# Nanobody edits against a Bacillales acyl-CoA thioester hydrolase

The target is an acyl-CoA thioester hydrolase from Bacillales, a type of enzyme that cleaves acyl-CoA into a free acid and coenzyme A.

Target sequence: MLTQASWFTHPLRVRYQETDQMGVVFHGNYVTWFEIGRTEWIRNAGYSYKEIEANGLLLPVVDLECRYILPARYDDMVIVCTRIGACTPVRVTFESQVRRVGKEEFEAGVFAGSDQLPGELLVEGGTKHVWVNASWQPARLNKVMPELFNLLLTK

Starting nanobody sequence: QVQLVESGGGLVQPGGSLRLSCAASGFTFSDYDMNWYRQVPGQGLEWVTSILSDGTIYYADSVKGRFTVSRDNPKSTVSLQMNSLKPEDTGVYYCMALLMTGWIRTHWGQGTQVTVSS

Predicted structure:
Amino acid sequence: MLTQASWFTHPLRVRYQETDQMGVVFHGNYVTWFEIGRTEWIRNAGYSYKEIEANGLLLPVVDLECRYILPARYDDMVIVCTRIGACTPVRVTFESQVRRVGKEEFEAGVFAGSDQLPGELLVEGGTKHVWVNASWQPARLNKVMPELFNLLLTK
Amino acid sequence: QVQLVESGGGLVQPGGSLRLSCAASGFTFSDYDMNWYRQVPGQGLEWVTSILSDGTIYYADSVKGRFTVSRDNPKSTVSLQMNSLKPEDTGVYYCMALLMTGWIRTHWGQGTQVTVSS
Repeated sequence: MLTQASWFTHPLRVRYQETDQMGVVFHGNYVTWFEIGRTEWIRNAGYSYKEIEANGLLLPVVDLECRYILPARYDDMVIVCTRIGACTPVRVTFESQVRRVGKEEFEAGVFAGSDQLPGELLVEGGTKHVWVNASWQPARLNKVMPELFNLLLTK
Repeated sequence: QVQLVESGGGLVQPGGSLRLSCAASGFTFSDYDMNWYRQVPGQGLEWVTSILSDGTIYYADSVKGRFTVSRDNPKSTVSLQMNSLKPEDTGVYYCMALLMTGWIRTHWGQGTQVTVSS
């Protein structure tokens, strides 16, 4: 059986503006948090989206899933958890979770390589992406940035 | 329940041919991208080829011109014809199904061993 990718975590304190009339985080803001997680995940791997885009690649989201289990609230300490799923030359998927944590886990900061995640699961889901060039035509990651492609296969 | 079962592996001499098959069940086969990967134990996973749900095909440079992937949607199978085999083609070959819509779904077979050796 093939091994599963490890989790990467990014701490985030819930801001006042992220909450709504019901006193909880507006459901749409978790999508932004998933994006934060992916952005920091690739940066931890040694790349940035700015660098990837300078190489002529874009990575649009073509599908998003988000399951709301429990709400986050203003001033909660949460971790945004991200791991890679499928990786082909033209597709990549990410799994995402948002978890409420205590002070110790939050202050530990960015964490990579975890098989297990602390805290209380609030939201889970993920995103599916395609690689395209600047003209929004399919692009092959393994041709344009072969080192990045090989790195994604190892994660 | 979802299943992917690879078959057709074996021992072959350099220059020989093998045809791998992956039989799928438990999902709407025509909606999935189908992929072949290979791995030598203790080494990293290597992507070999993809045949997308729309029929588009991609090959790794190391196999282009020697391998041909095809799919038969009515039979829910994907096949990999491997010609002009080299020792570096040795490994366990895995079939993977990827759905690009809905909940995150990646399905893997158990693998079939291909050994290219004198």

The site spans strands bearing the target's Asp63, Glu65, Ala86, Arg91 and Lys128, loops bearing Leu2, Pro89, Val90 and Arg140, and helical residues Lys143 and Phe149. The nanobody meets it with all three CDRs and part of its framework. Numbering is sequential along each chain and follows no antibody scheme.

All structures and binding outcomes here are computed, and none is measured in the lab. Each round edits the working design, the best so far, and is compared with it.

## Round 1: Asp31Lys

Asp31Lys reverses a charge in CDR1, at a residue with no steady target contact. The predicted binding outlook is neutral, and the working design is unchanged. Lys31 also makes no lasting contact, which probably explains why its charge matters little.

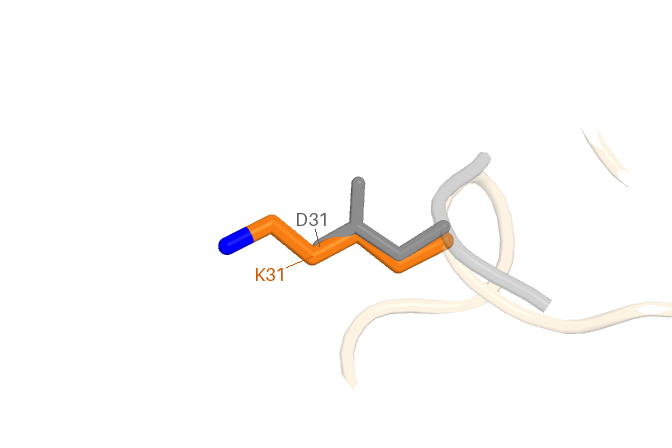
Asp31Lys, with no target residue near enough to draw; close-ups show the old side chain in gray, the new one in orange and target residues in blue. In every panel, a dashed line is a polar contact in that particular model; the text counts only contacts that most of the models share.

## Round 2: Leu98Val

Leu98Val shortens a CDR3 side chain that rests against the target's Ala86 and Arg91. Versus the working design, the variant is predicted to be a far weaker binder, and it is dropped.

Val98 still reaches target Ala86 but loses Arg91, and new packing by the binder's Met96 and Ile104 does not compensate. Valine is probably too short to cover both alanine and the nonpolar stem of arginine.

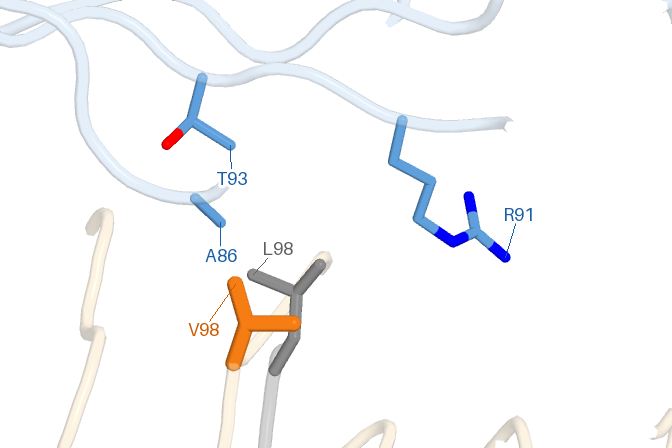
Leu98Val with target Ala86, Arg91 and Thr93.

## Round 3: Asp33Tyr/Gly102Arg

Asp33Tyr/Gly102Arg enlarges two residues. Asp33 in CDR1 forms a salt bridge with target Arg91, while the backbone of Gly102 in CDR3 hydrogen-bonds to target Asp63 and Lys128. The pair severely compromises predicted affinity and is set aside.

The nanobody adopts a different pose, with Tyr33 against target Ile69 and Arg102 only grazing target Asp20. Losing the salt bridge, crowding the CDR3 backbone, or both could be responsible.

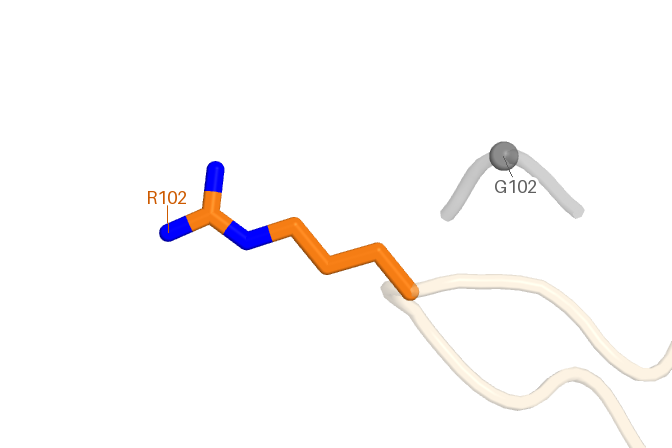
Gly102Arg, with the old binder laid onto the new pose and no target residue near enough to draw.

## Round 4: Tyr32Ala/Ile104Leu

Tyr32Ala/Ile104Leu trims a CDR1 residue with no steady target contact and reshapes a CDR3 residue lying against target Gly126. The predicted binding outlook is positive, and this variant becomes the working design.

Ala32 stays off the target, while Leu104 touches target Lys128 as well as Gly126. The binder's Gly102 loses its bond to target Asp63, and its Trp103 leaves target Glu124. Leucine may fit the strand better, or alanine may help indirectly, but the two effects cannot be separated.

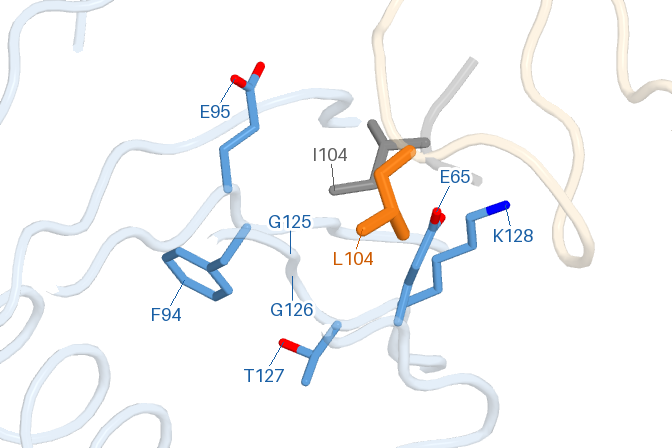
Ile104Leu with nearby target residues, including Glu95, Gly126 and Lys128.

## Round 5: Leu98Glu

Leu98Glu places an acid where leucine contacts target Ala86 and Arg91. Against the working design, the variant is expected to bind more weakly, so leucine stays.

Glu98 forms a salt bridge with target Arg91 but gives up the packing on Ala86. The backbones of the binder's Thr101 and Gly102 also lose their bonds to target Lys128. The charge pair apparently cannot replace leucine's nonpolar fit.

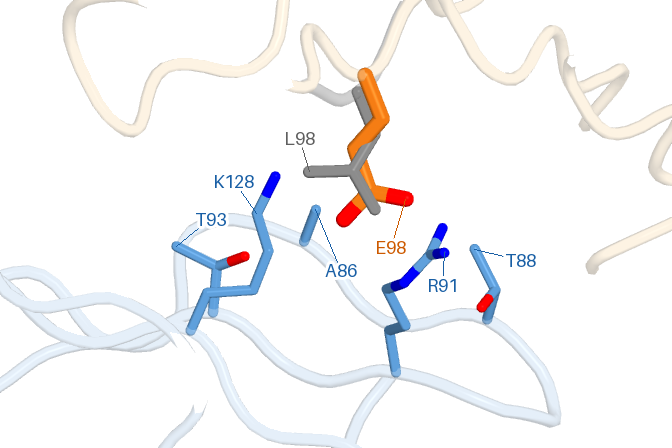
Leu98Glu with target Ala86, Thr88, Arg91, Thr93 and Lys128.

## Round 6: Tyr58Phe

Tyr58Phe removes the hydroxyl from a CDR2 ring that lies against target Val90 and Arg140. The edit leaves predicted affinity about the same and is not carried forward. Phe58 keeps both partners, suggesting that the ring supplies the contact and the hydroxyl adds little.

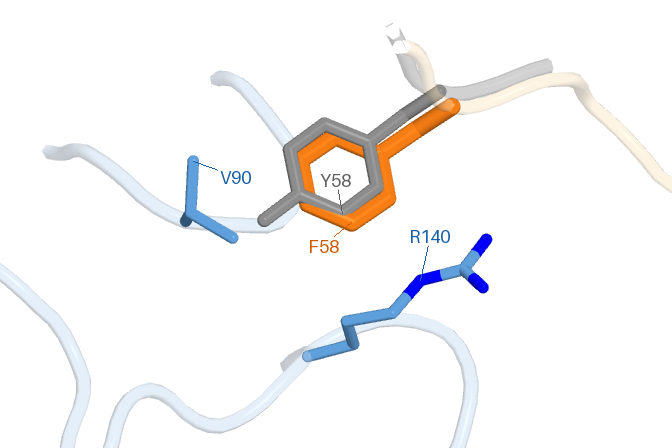
Tyr58Phe with target Val90 and Arg140.

## Round 7: Arg105Ser

Arg105Ser replaces a long, positive CDR3 side chain that has no steady target contact. The computed binding outlook is favorable, and the edit joins the working design.

Ser105 only brushes target Lys128. The binder's Trp103 regains target Glu124, although its Leu99 and Thr101 lose backbone bonds to Lys128. Removing a positive charge near that lysine may relieve repulsion, but the contacts alone do not explain the gain.

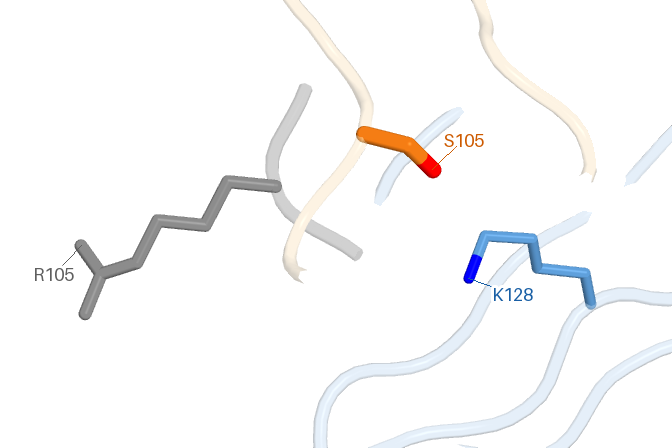
Arg105Ser with target Lys128.

## Round 8: Asp33Gly

Asp33Gly removes the CDR1 side chain that pairs with target Arg91. Versus the working design, the variant is predicted to bind far more weakly, and Asp33 is retained.

Gly33 makes no steady contact, and the other contacts hold. This points to the salt bridge as a major anchor, consistent with round 3, though glycine may also loosen the loop.

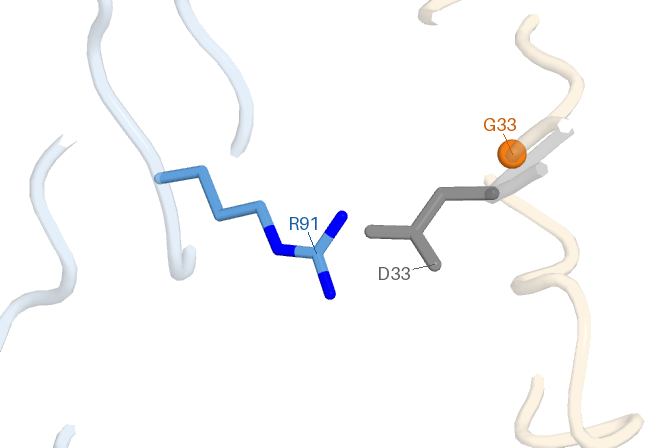
Asp33Gly with target Arg91.

## Round 9: Leu104Asn

Leu104Asn puts a polar amide at a CDR3 position whose leucine, in the current model, leans on target Glu95. The edit boosts predicted affinity and enters the working design.

Asn104 has no steady target contact, but the backbone of the binder's Gly102 recovers its hydrogen bond to target Asp63. The benefit may be indirect: a smaller, polar residue could let the loop settle better against the strands.

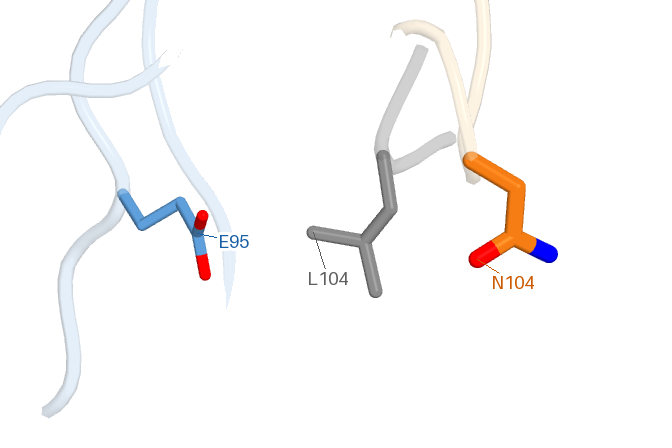
Leu104Asn with target Glu95.

## Round 10: Leu52Val/Ser105Glu

Leu52Val/Ser105Glu shortens a CDR2 residue resting on target Val90 and puts an acid where serine skims target Lys128. The predicted binding outlook is negative, and neither edit is kept.

Glu105 lies against target Lys128 and forms a salt bridge with it. Val52 loses target Val90 and makes only faint contact with Arg91, while the binder's Trp103 loses target Cys66. Either edit could cause the decline, and the new salt bridge does not prevent it.

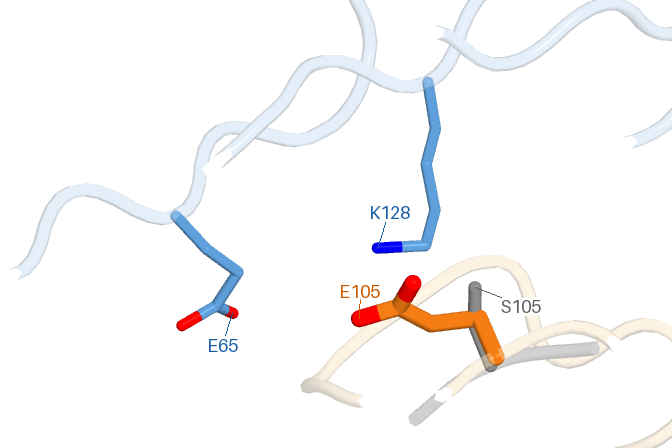
Ser105Glu with target Glu65 and Lys128.

## Round 11: Tyr59Glu

Tyr59Glu changes a CDR2 residue whose backbone hydrogen-bonds to target Arg140. The variant is predicted to bind about as well as the working design, which keeps its tyrosine. Glu59 makes the same bond, and a contact through the backbone probably depends little on the side chain.

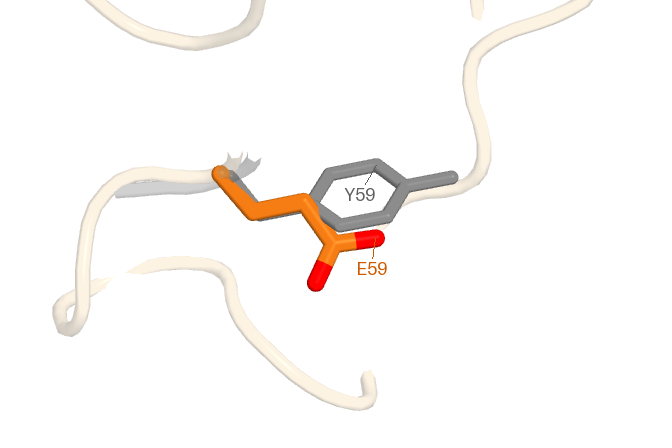
Tyr59Glu, with no target residue near enough to draw.

## Round 12: Leu52Asp/Ser105Asp

Leu52Asp/Ser105Asp introduces acids where leucine touches target Val90 and serine lightly meets target Lys128. The pair lowers predicted affinity and is not adopted.

Asp52 trades target Val90 for a salt bridge with Arg91, and Asp105 forms one with target Lys128. These pairings may not repay the cost of drawing charged groups out of water. As in round 10, the loss cannot be assigned to one position.

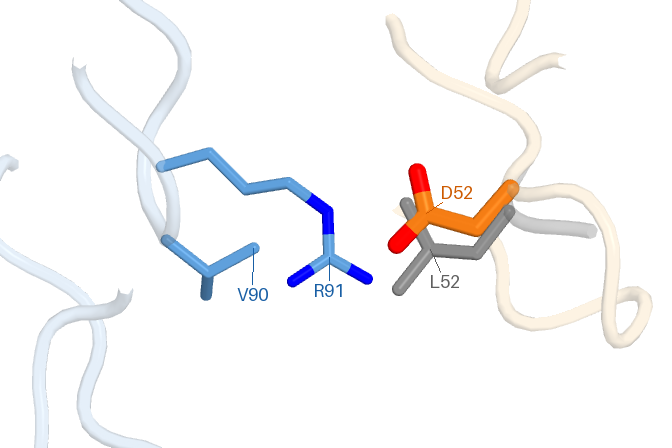
Leu52Asp with target Val90 and Arg91.

## Round 13: Met100Ile/Trp103Asp

Met100Ile/Trp103Asp alters two CDR3 residues. Met100 lies against target Arg91 and Lys128, while Trp103 hydrogen-bonds to target Glu65 and covers Glu65, Cys66, Arg67, Glu124 and Gly125. The computed binding outlook is unfavorable, so the working design stands.

Ile100 keeps only marginal contact with methionine's partners, and Asp103 makes just a backbone bond to target Lys128. The binder's Gly102 loses its bonds to target Glu65 and Lys128. Reduced packing is a plausible cause, though each edit's share is unknown.

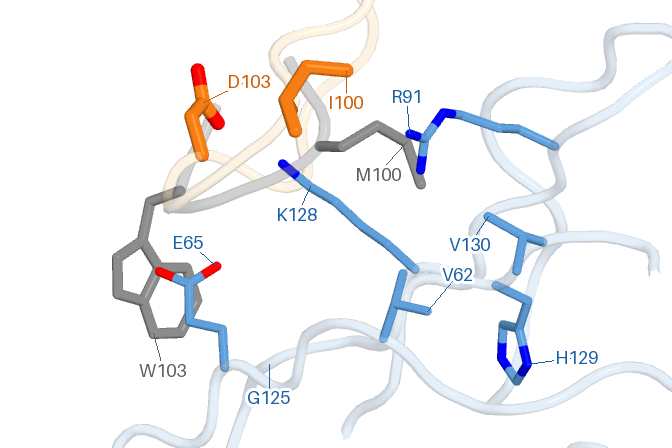
Met100Ile/Trp103Asp with nearby target residues, including Glu65, Arg91, Gly125 and Lys128.

## Round 14: Leu98Pro

Leu98Pro puts a rigid ring in place of the leucine spanning target Ala86 and Arg91. Relative to the working design, the variant is expected to be a much weaker binder, and it is discarded.

Pro98 scarcely reaches target Ala86, and the pose shifts. The binder's Met100 loses target Arg91, and its Thr101 loses target Asp63. Like valine, proline probably lacks the necessary reach, and it may also distort the loop.

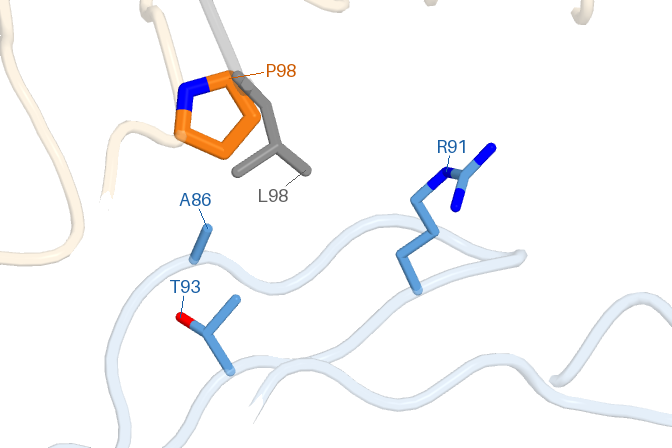
Leu98Pro with target Ala86, Arg91 and Thr93.

## Round 15: Leu52Ile

Leu52Ile moves the branch point of the CDR2 side chain beside target Val90. The edit spares predicted affinity without improving it, so leucine remains. Ile52 touches target Val90 and Arg91 only lightly, suggesting that snug packing here is not essential.

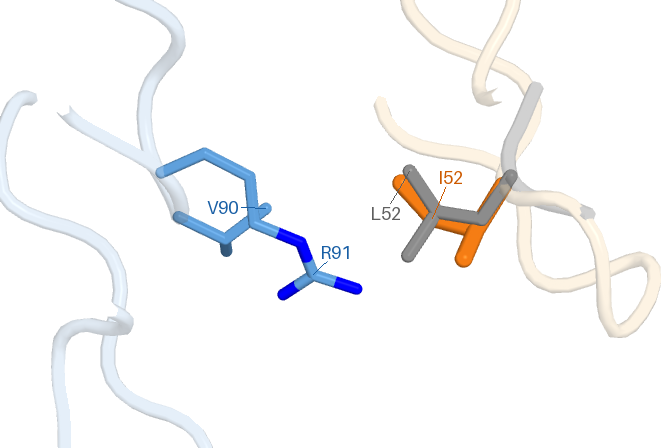
Leu52Ile with target Val90 and Arg91.

## Final design

The best design comes from round 9 and differs from the start by Tyr32Ala/Ile104Asn/Arg105Ser. It is predicted to bind far better than the starting nanobody, and its interface is modelled with confidence.

Final nanobody sequence: QVQLVESGGGLVQPGGSLRLSCAASGFTFSDADMNWYRQVPGQGLEWVTSILSDGTIYYADSVKGRFTVSRDNPKSTVSLQMNSLKPEDTGVYYCMALLMTGWNSTHWGQGTQVTVSS

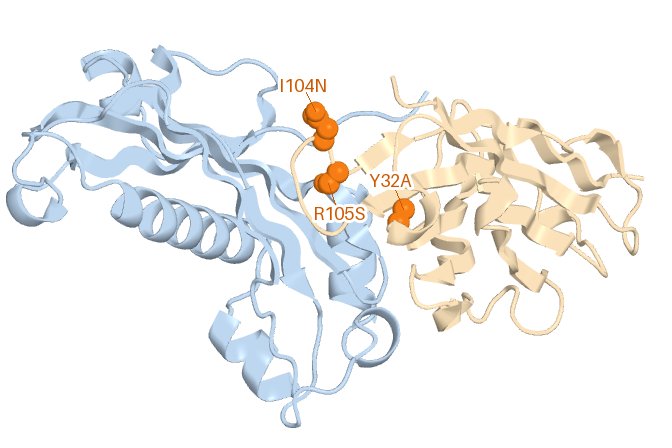
The final complex, with the target in pale blue, the binder in pale orange and side chains that differ from the start as orange spheres.

## What the target wants from a binder

The predictions most clearly favor an aspartate at binder position 33, paired with target Arg91, and a leucine at 98, spanning target Ala86 and Arg91. They also support keeping Met100, Gly102 and Trp103 against the target strands around Glu65 and Lys128, although these three are edited only in pairs. The framework's Tyr37, Trp47, Asp61, Tyr94 and Trp108 add modelled contacts but are untested.

Either tyrosine or phenylalanine suits binder position 58, leucine or isoleucine suits 52, and positions 31 and 59 tolerate a change of charge. At 104 and 105 the predictions prefer small, neutral, polar side chains, which make little direct contact.

They disfavor removing the acid at 33, shortening or charging the side chain at 98, and giving up nonpolar packing for extra salt bridges. Although the target offers Arg91 and Lys128, every variant that adds an acidic partner for either is predicted to bind more weakly.